# Reading a nanobody interface with a Serratia DinI family protein

The starting design is a 120-residue nanobody that sits against a helix and a neighboring strand of a DinI family protein from Serratia.

Target: MNIQIKVDNNLFDNLSEKAREAMLDELQTRVHEVYPASHLTVIAGLNDKTEIVASDFFNDVEAKLTVQEIVDDVILHGHWRNA

Starting nanobody: EVQLVESGGGVVQPGGSLRLSCAASGFTFSSYIMYWYRQAAGIERELIARITSDGDTSYVDSVKGRFTISRDNSENTMYLQMNSLRAEDTGLYYCAKWARGPEGIVELIWGQGTLVTVSS

A model of the two together, with the target as the first chain:
């Protein structure tokens, strides 16, 4: 079960190392609460918005939508913003 | 070159204890969140504990109260104290951290692992 999170280009690259670490940890924690066996990869790209790619799930579409909601919440309201 | 080297694994009876170490080099250890994972035969790797750069810890329910993660930033080393070991704790134990690889891809990297066997 694989999840790729394509993160907003300017947010990720403009963070301090400590803030990036905290965001990565929060994303993993939140995703593992629902999909504990998943493998998470983060791609810091040139995208204007966050995109999720889910593969090798029983239902990839459901996994993508679930993870998209988690990631949107972490980006907007995550504790990493206080790191 | 980033290196993570696990040690301290061995054979122990149920109810026993072990202390694992993760020796880290090639990066600013004190700035990174560090993780312990384990893998039993025929099962995917599972996260069991993590410790932030500030020393905050969290654990999965199956090890909470029995395992303690800690770090010594002056020695670039993370530890896992494992108490009240059970047969289901048998497996290969890895330390991990986030790393940026080629093409801007960020993923966890691992050491070689240290084997823990809990048997009577």
């Amino acid at each position: 079960m694989n999840i790729q999170i394509k993160v907003d280009n300017n947010l990720f690259d403009n963070l301090s190392e400590k803030a990036r670490e905290a965001m990565l940890d929060e994303l993993q924690t939140r995703v593992h609460e629902v999909y504990p066996a998943s493998h998470l990869t983060v791609i810091a790209g040139l995208n204007d918005k966050t995109e999720i790619v889910a593969s090798d799930f029983f239902n990839d579409v459901e996994a993508k939508l679930t993870v998209q909601e988690i990631v949107d919440d972490v980006i907007l309201h995550g504790h990493w913003r206080n790191a | 070159e980033v290196q993570l080297v696990e040690s301290g694994g061995g054979v122990v009876q149920p109810g026993g204890s072990l202390r694992l170490s993760c020796a880290a080099s090639g990066f600013t250890f004190s700035s990174y969140i560090m993780y312990w994972y384990r893998q039993a035969a025929g099962i995917e790797r599972e996260l069991i504990a993590r410790i932030t750069s500030d020393g905050d810890t969290s654990y999965v329910d199956s090890v909470k109260g029995r395992f303690t993660i800690s770090r010594d930033n002056s020695e670039n080393t993370m530890y896992l104290q494992m108490n009240s070991l059970r047969a289901e704790d048998t497996g290969l134990y890895y330390c991990a951290k986030w790393a940026r690889g080629p093409e801007g891809i960020v993923e966890l990297i691992w050491g070689q692992g240290t084997l823990v066997t809990v048997s009577s």

Numbering runs sequentially along each chain, not by an antibody scheme. The binder's Y32, I33 and Y35 (CDR1), Y37 (framework), and R50 and D54 (CDR2) make polar contacts along the target helix, from E17 to Q28. In CDR3, W98 and V106 reach both helix and strand.

The structures and binding effects here, however plausible, are computed rather than measured. Each mutant is built on and compared with the current lead, initially the starting design.

## The middle of the helix

The binder with Y35F is predicted to fall far short of the current lead. The mutation removes the hydroxyl that hydrogen-bonds to target D25, and the mutant cannot be placed reliably. Since the ring remains, the hydroxyl probably matters.

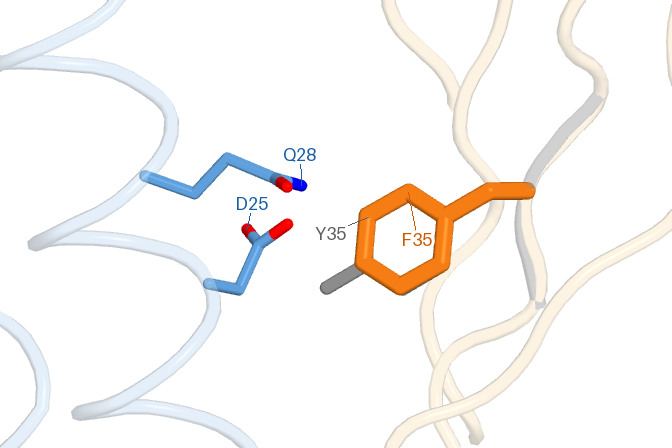
Y35F overlaid on the lead's pose, with the old side chain gray, the new one orange, and target D25 and Q28 blue. The close-ups each come from a single predicted structure, whose polar contacts are dashed; some don't hold up in repeat predictions, and the text doesn't count them.

Relative to the current lead, W98I makes the modelled interaction much weaker. Tryptophan lies across target L24, Q28 and L40, while the isoleucine mutant has no dependable binding mode. A short, branched side chain presumably cannot span that surface.

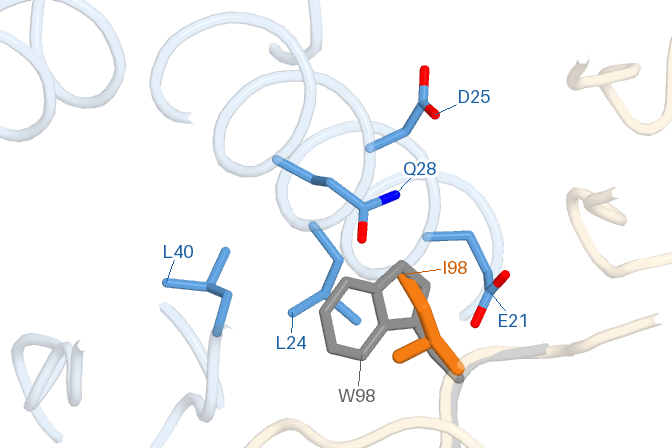
W98I overlaid on the lead's pose, near target L24, Q28 and L40.

Compared with the current lead, the binder carrying Y35N shows a large loss of predicted affinity. Its placement is uncertain, but asparagine, though able to donate a hydrogen bond, is probably too short to reach target D25.

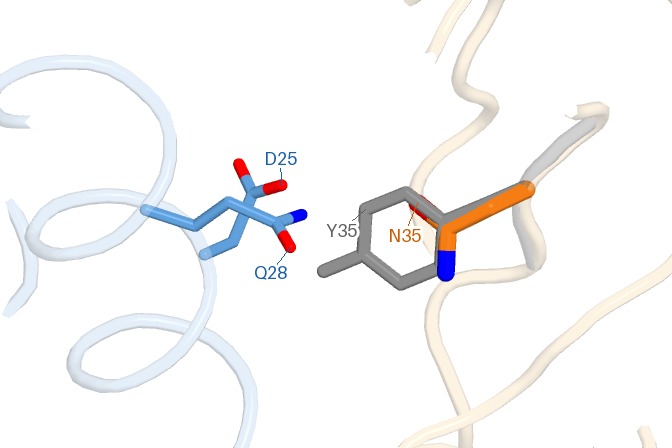
Y35N overlaid on the lead's pose, beside target D25 and Q28.

## CDR3 and the target strand

The G104F mutant's computed binding is judged about equal to the current lead's, so glycine stays. G104 only grazes target V42, I43 and A44. Phenylalanine adds a backbone hydrogen bond with target A44 and rests against A44, G45 and L46, extra contact that brings no evident benefit.

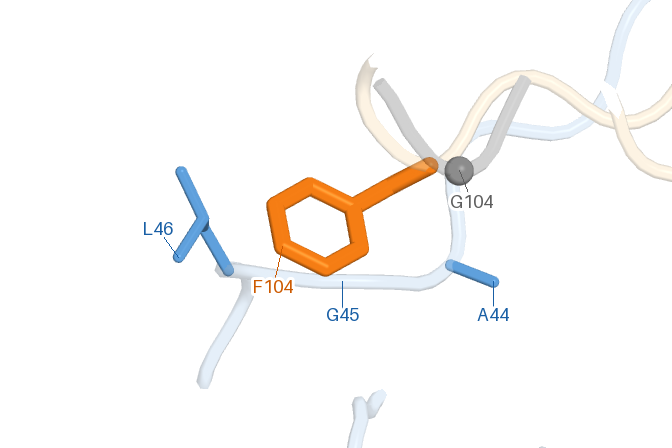
G104F beside target A44, G45 and L46.

With I105Y, the binder is expected to rank below the current lead. Isoleucine only brushes target T41 and V42, and the mutant's geometry is unresolved, so the contacts don't explain the drop.

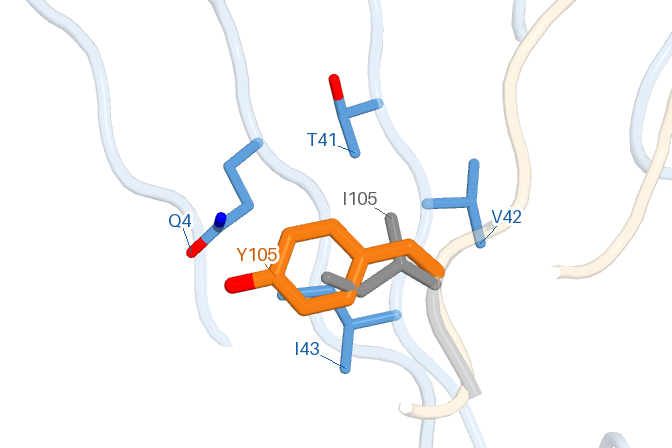
I105Y with target Q4, T41, V42 and I43.

Honestly, the L108Y mutant looks like a big step backward in the predictions. Leucine makes only glancing contact with target Q28, yet tyrosine leaves no trustworthy placement. An effect on the shape of CDR3 is possible, but that is a guess.

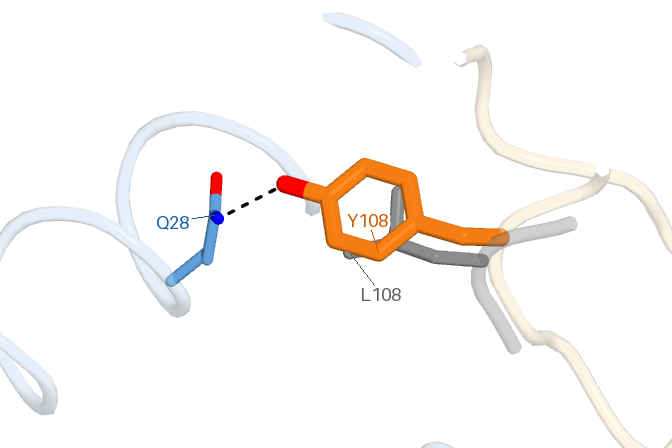
L108Y beside target Q28.

## Along the helix's charged face

The binder with D54W is predicted to underperform the current lead badly. It gives up the CDR2 salt bridge to target K18 for a bulky, neutral ring, and no clear binding mode emerges.

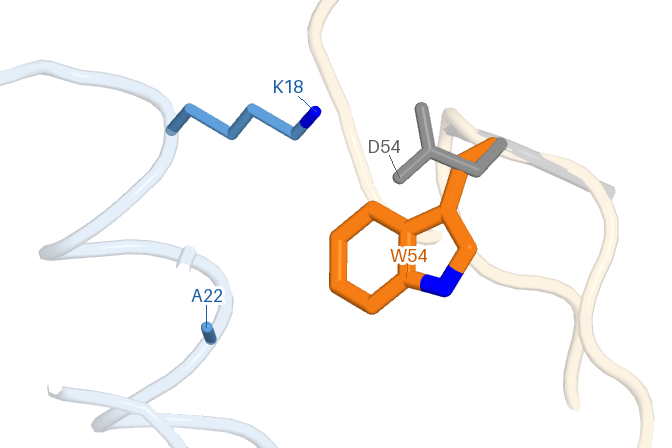
D54W overlaid on the lead's pose, near target K18 and A22.

Relative to the current lead, Y35R makes the computed interaction far weaker. Arginine could in principle pair with target D25, but no reliable arrangement replaces tyrosine's hydrogen bond. Together, the substitutions here suggest a need for a hydroxyl held in place by a rigid ring.

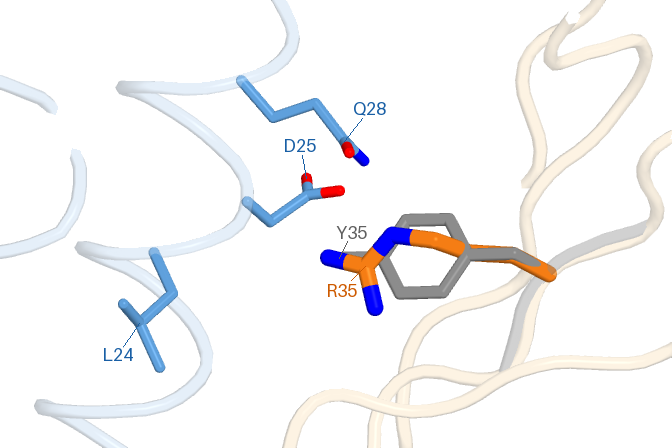
Y35R overlaid on the lead's pose, with target L24, D25 and Q28.

Against the current lead, the binder carrying D54Y shows a steep loss of predicted affinity. Tyrosine offers a hydroxyl but no negative charge for target K18, and the complex becomes poorly defined.

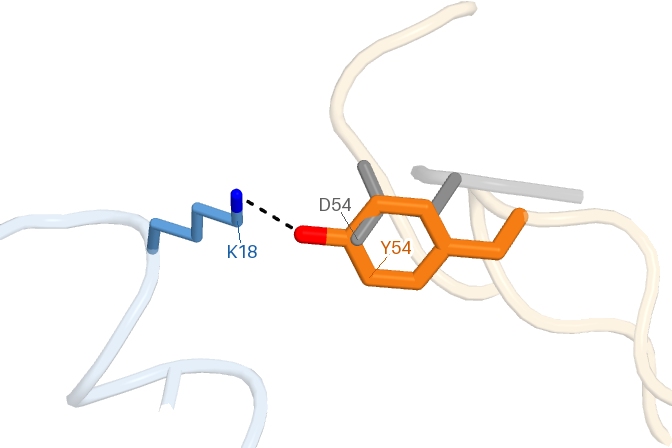
D54Y beside target K18.

The D54P mutant's modelled binding is judged far worse than the current lead's, again without a settled position. Proline is small, so bulk alone cannot explain the losses here. The likelier common cause is the missing charge opposite target K18.

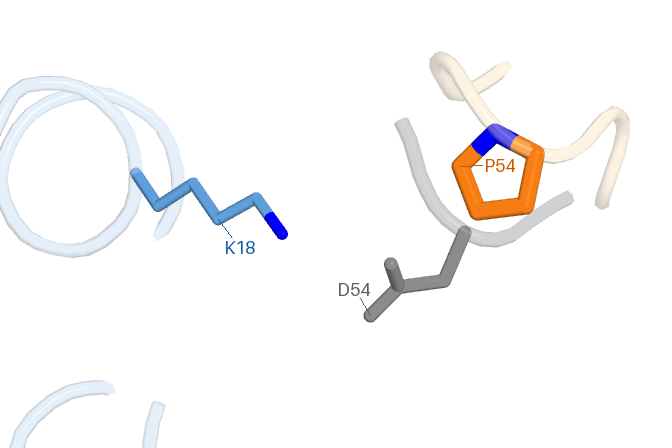
D54P beside target K18.

With R50Y, the binder is expected to rank far below the current lead. Arginine lies against target D25 and forms a salt bridge with it, whereas the mutant cannot be positioned with any certainty. A neutral ring is probably a poor partner for that carboxylate at this position.

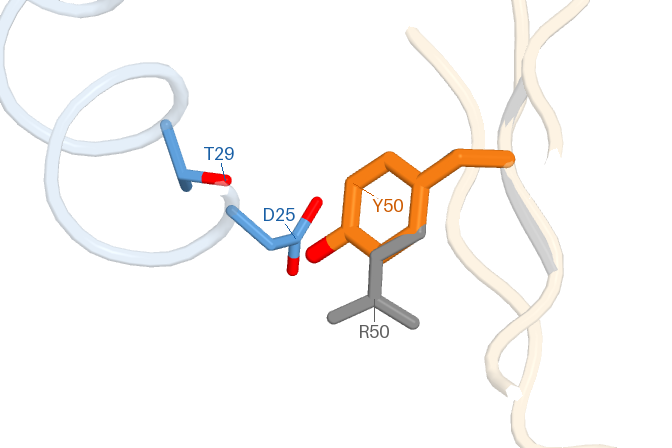
R50Y overlaid on the lead's pose, near target D25 and T29.

Frankly, W98L looks like a major setback for predicted binding. No credible interface replaces tryptophan's contacts with target L24, Q28 and L40. Leucine fares like isoleucine, suggesting that hydrophobicity alone is insufficient.

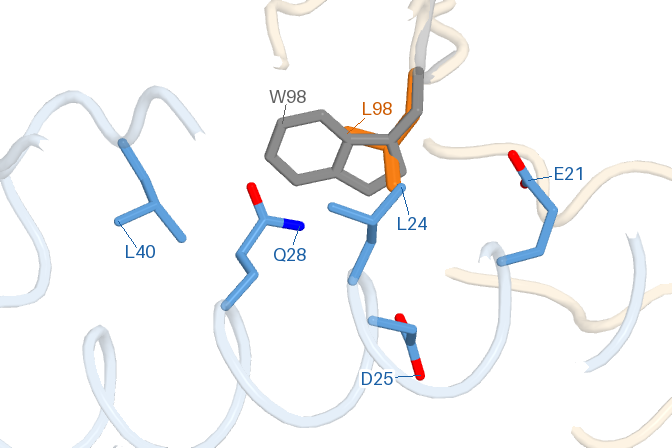
W98L overlaid on the lead's pose, near target L24, Q28 and L40.

## The hydrophobic patch between helix and strand

The binder with V106F is predicted to outbind the current lead, and takes its place. Phenylalanine keeps valine's contacts with target F12, L24 and V42, along with the backbone hydrogen bond to V42, and also reaches target R20. The larger ring plausibly fills this patch more completely.

Elsewhere, binder W98 gains a hydrogen bond to target Q28 and contact with target V42. Binder E44 now meets target A37, while binder Y32 loses its packing against target E17.

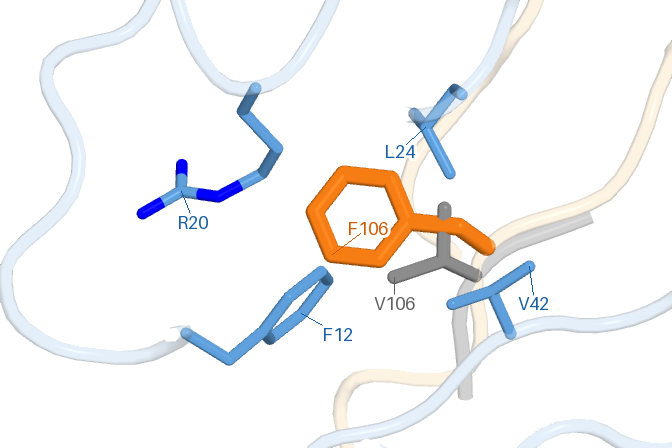
V106F among target F12, R20, L24 and V42.

## The rim and center of the site

Relative to the current lead, D54E makes the modelled interaction neither stronger nor weaker, and is not kept. In this lead, D54 only skims target K18. The longer glutamate forms the salt bridge, and binder Y37 gains packing and a hydrogen bond with target H32. Those additions bring no net gain, but the tolerance fits a preference for negative charge.

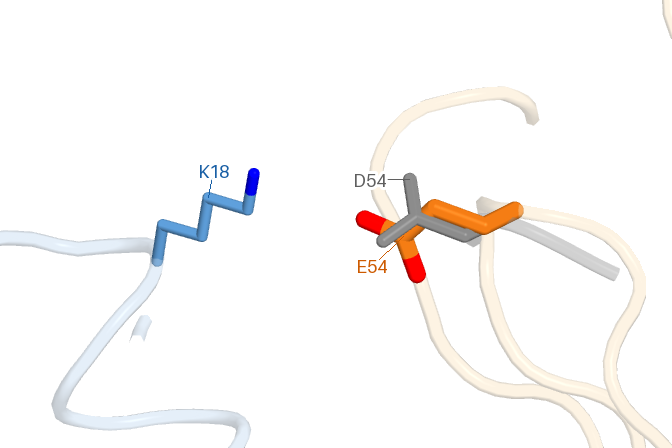
D54E beside target K18.

Compared with the current lead, the binder carrying G104R shows a loss of predicted affinity. Glycine hardly meets target V42 and I43, whereas arginine forms a salt bridge with target D13, lies against target A44 and hydrogen-bonds to its backbone. Binder I105 loses contact with target T41, but the contacts offer no clear reason for the decline.

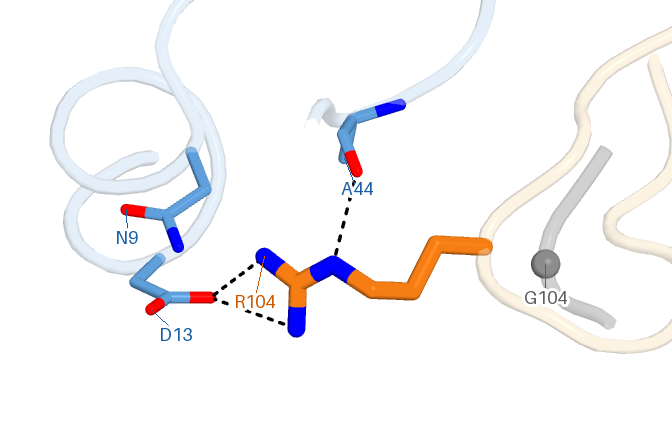
G104R with target N9, D13 and A44.

The I33P mutant's computed binding is judged better, so I33P/V106F becomes the current lead. Proline lacks a backbone NH, and isoleucine's backbone hydrogen bond to target E21 disappears. The ring instead nestles against target E21 as well as D25.

Binder Y32 regains its packing against target E17, and binder Y35 and R50 add hydrogen bonds to target Q28 and T29, respectively. Binder E44 leaves target A37. Proline may hold CDR1 in a shape that suits the helix.

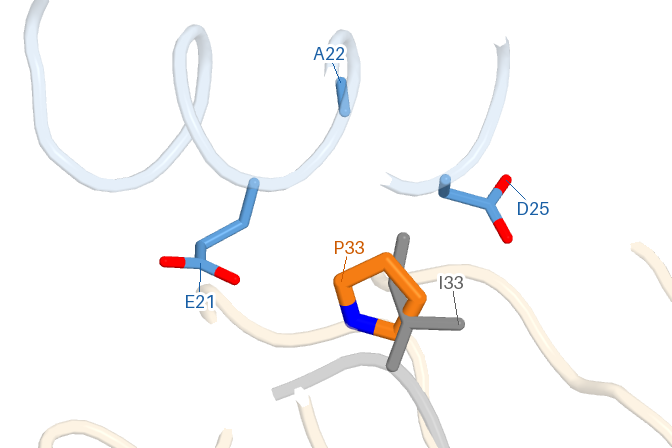
I33P beside target E21, A22 and D25.

With G104E, the binder is expected to rank above the current lead, and the mutation is carried forward. Glycine's faint contact with target V42 and I43 gives way to packing and a backbone hydrogen bond with target A44. Binder Y32 gains a hydrogen bond to target R20, while binder I105 loses contact with target T41.

Phenylalanine and arginine make the same backbone bond, so it cannot explain the gain alone. Negative charge may help, but glutamate shows no salt bridge, and each substitution is made on a different lead.

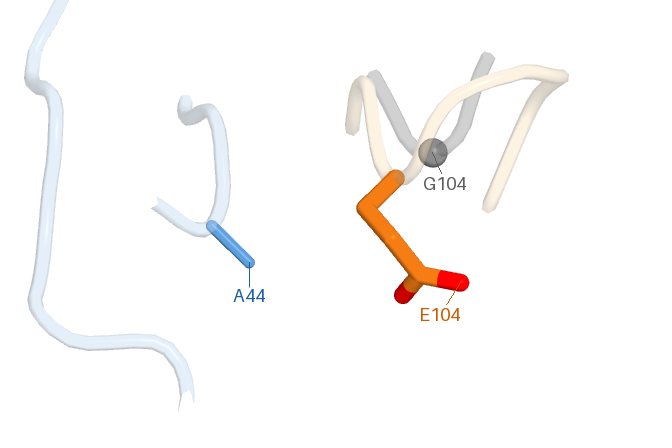
G104E beside target A44.

Honestly, the W98V mutant looks like a large step backward in predicted binding. Tryptophan covers target L24, Q28 and L40 and hydrogen-bonds to Q28, while valine yields no convincing placement. Like isoleucine and leucine, it lacks both the broad ring and its NH donor.

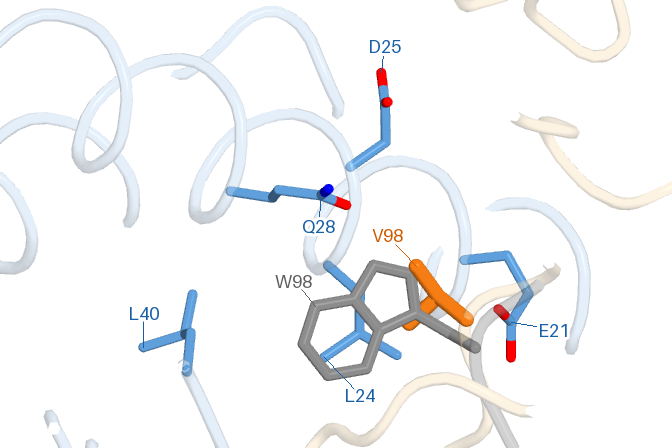
W98V overlaid on the lead's pose, near target L24, Q28 and L40.

## The whole interface

The best design overall is I33P/G104E/V106F, predicted to bind far better than the start, with a confidently modelled interface.

Final nanobody: EVQLVESGGGVVQPGGSLRLSCAASGFTFSSYPMYWYRQAAGIERELIARITSDGDTSYVDSVKGRFTISRDNSENTMYLQMNSLRAEDTGLYYCAKWARGPEEIFELIWGQGTLVTVSS

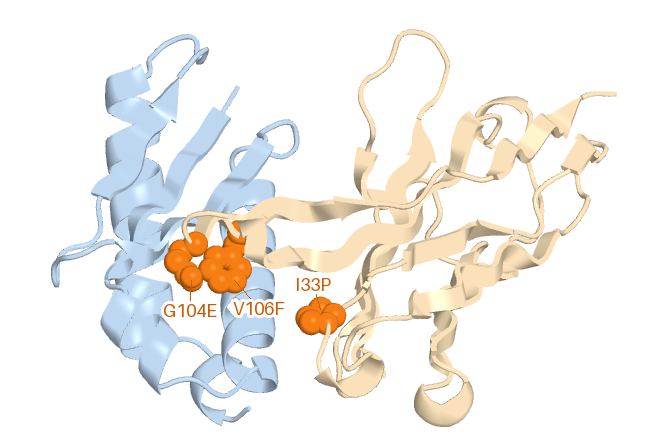
The final complex, with the target pale blue, the binder pale orange and the side chains changed by I33P/G104E/V106F as orange spheres.

The predictions favor large aromatics between the target's helix and strand: binder W98 over target L24, Q28 and L40, and binder F106 against target F12, R20, L24 and V42. CDR3 also pairs its backbone with target V42 and A44, the latter through binder position 104, where glutamate is favored.

Along the helix, they favor binder P33 against target E21 and D25, binder Y35 and R50 as partners for target D25, and an acid at binder position 54 facing target K18. Binder Y32 and Y37 add hydrogen bonds, though neither is tested by mutation.

On the same predicted basis, avoid smaller aliphatic residues at binder position 98, removing the Y35 hydroxyl, neutralizing positions 50 or 54, arginine at 104, and tyrosine at 105 or 108.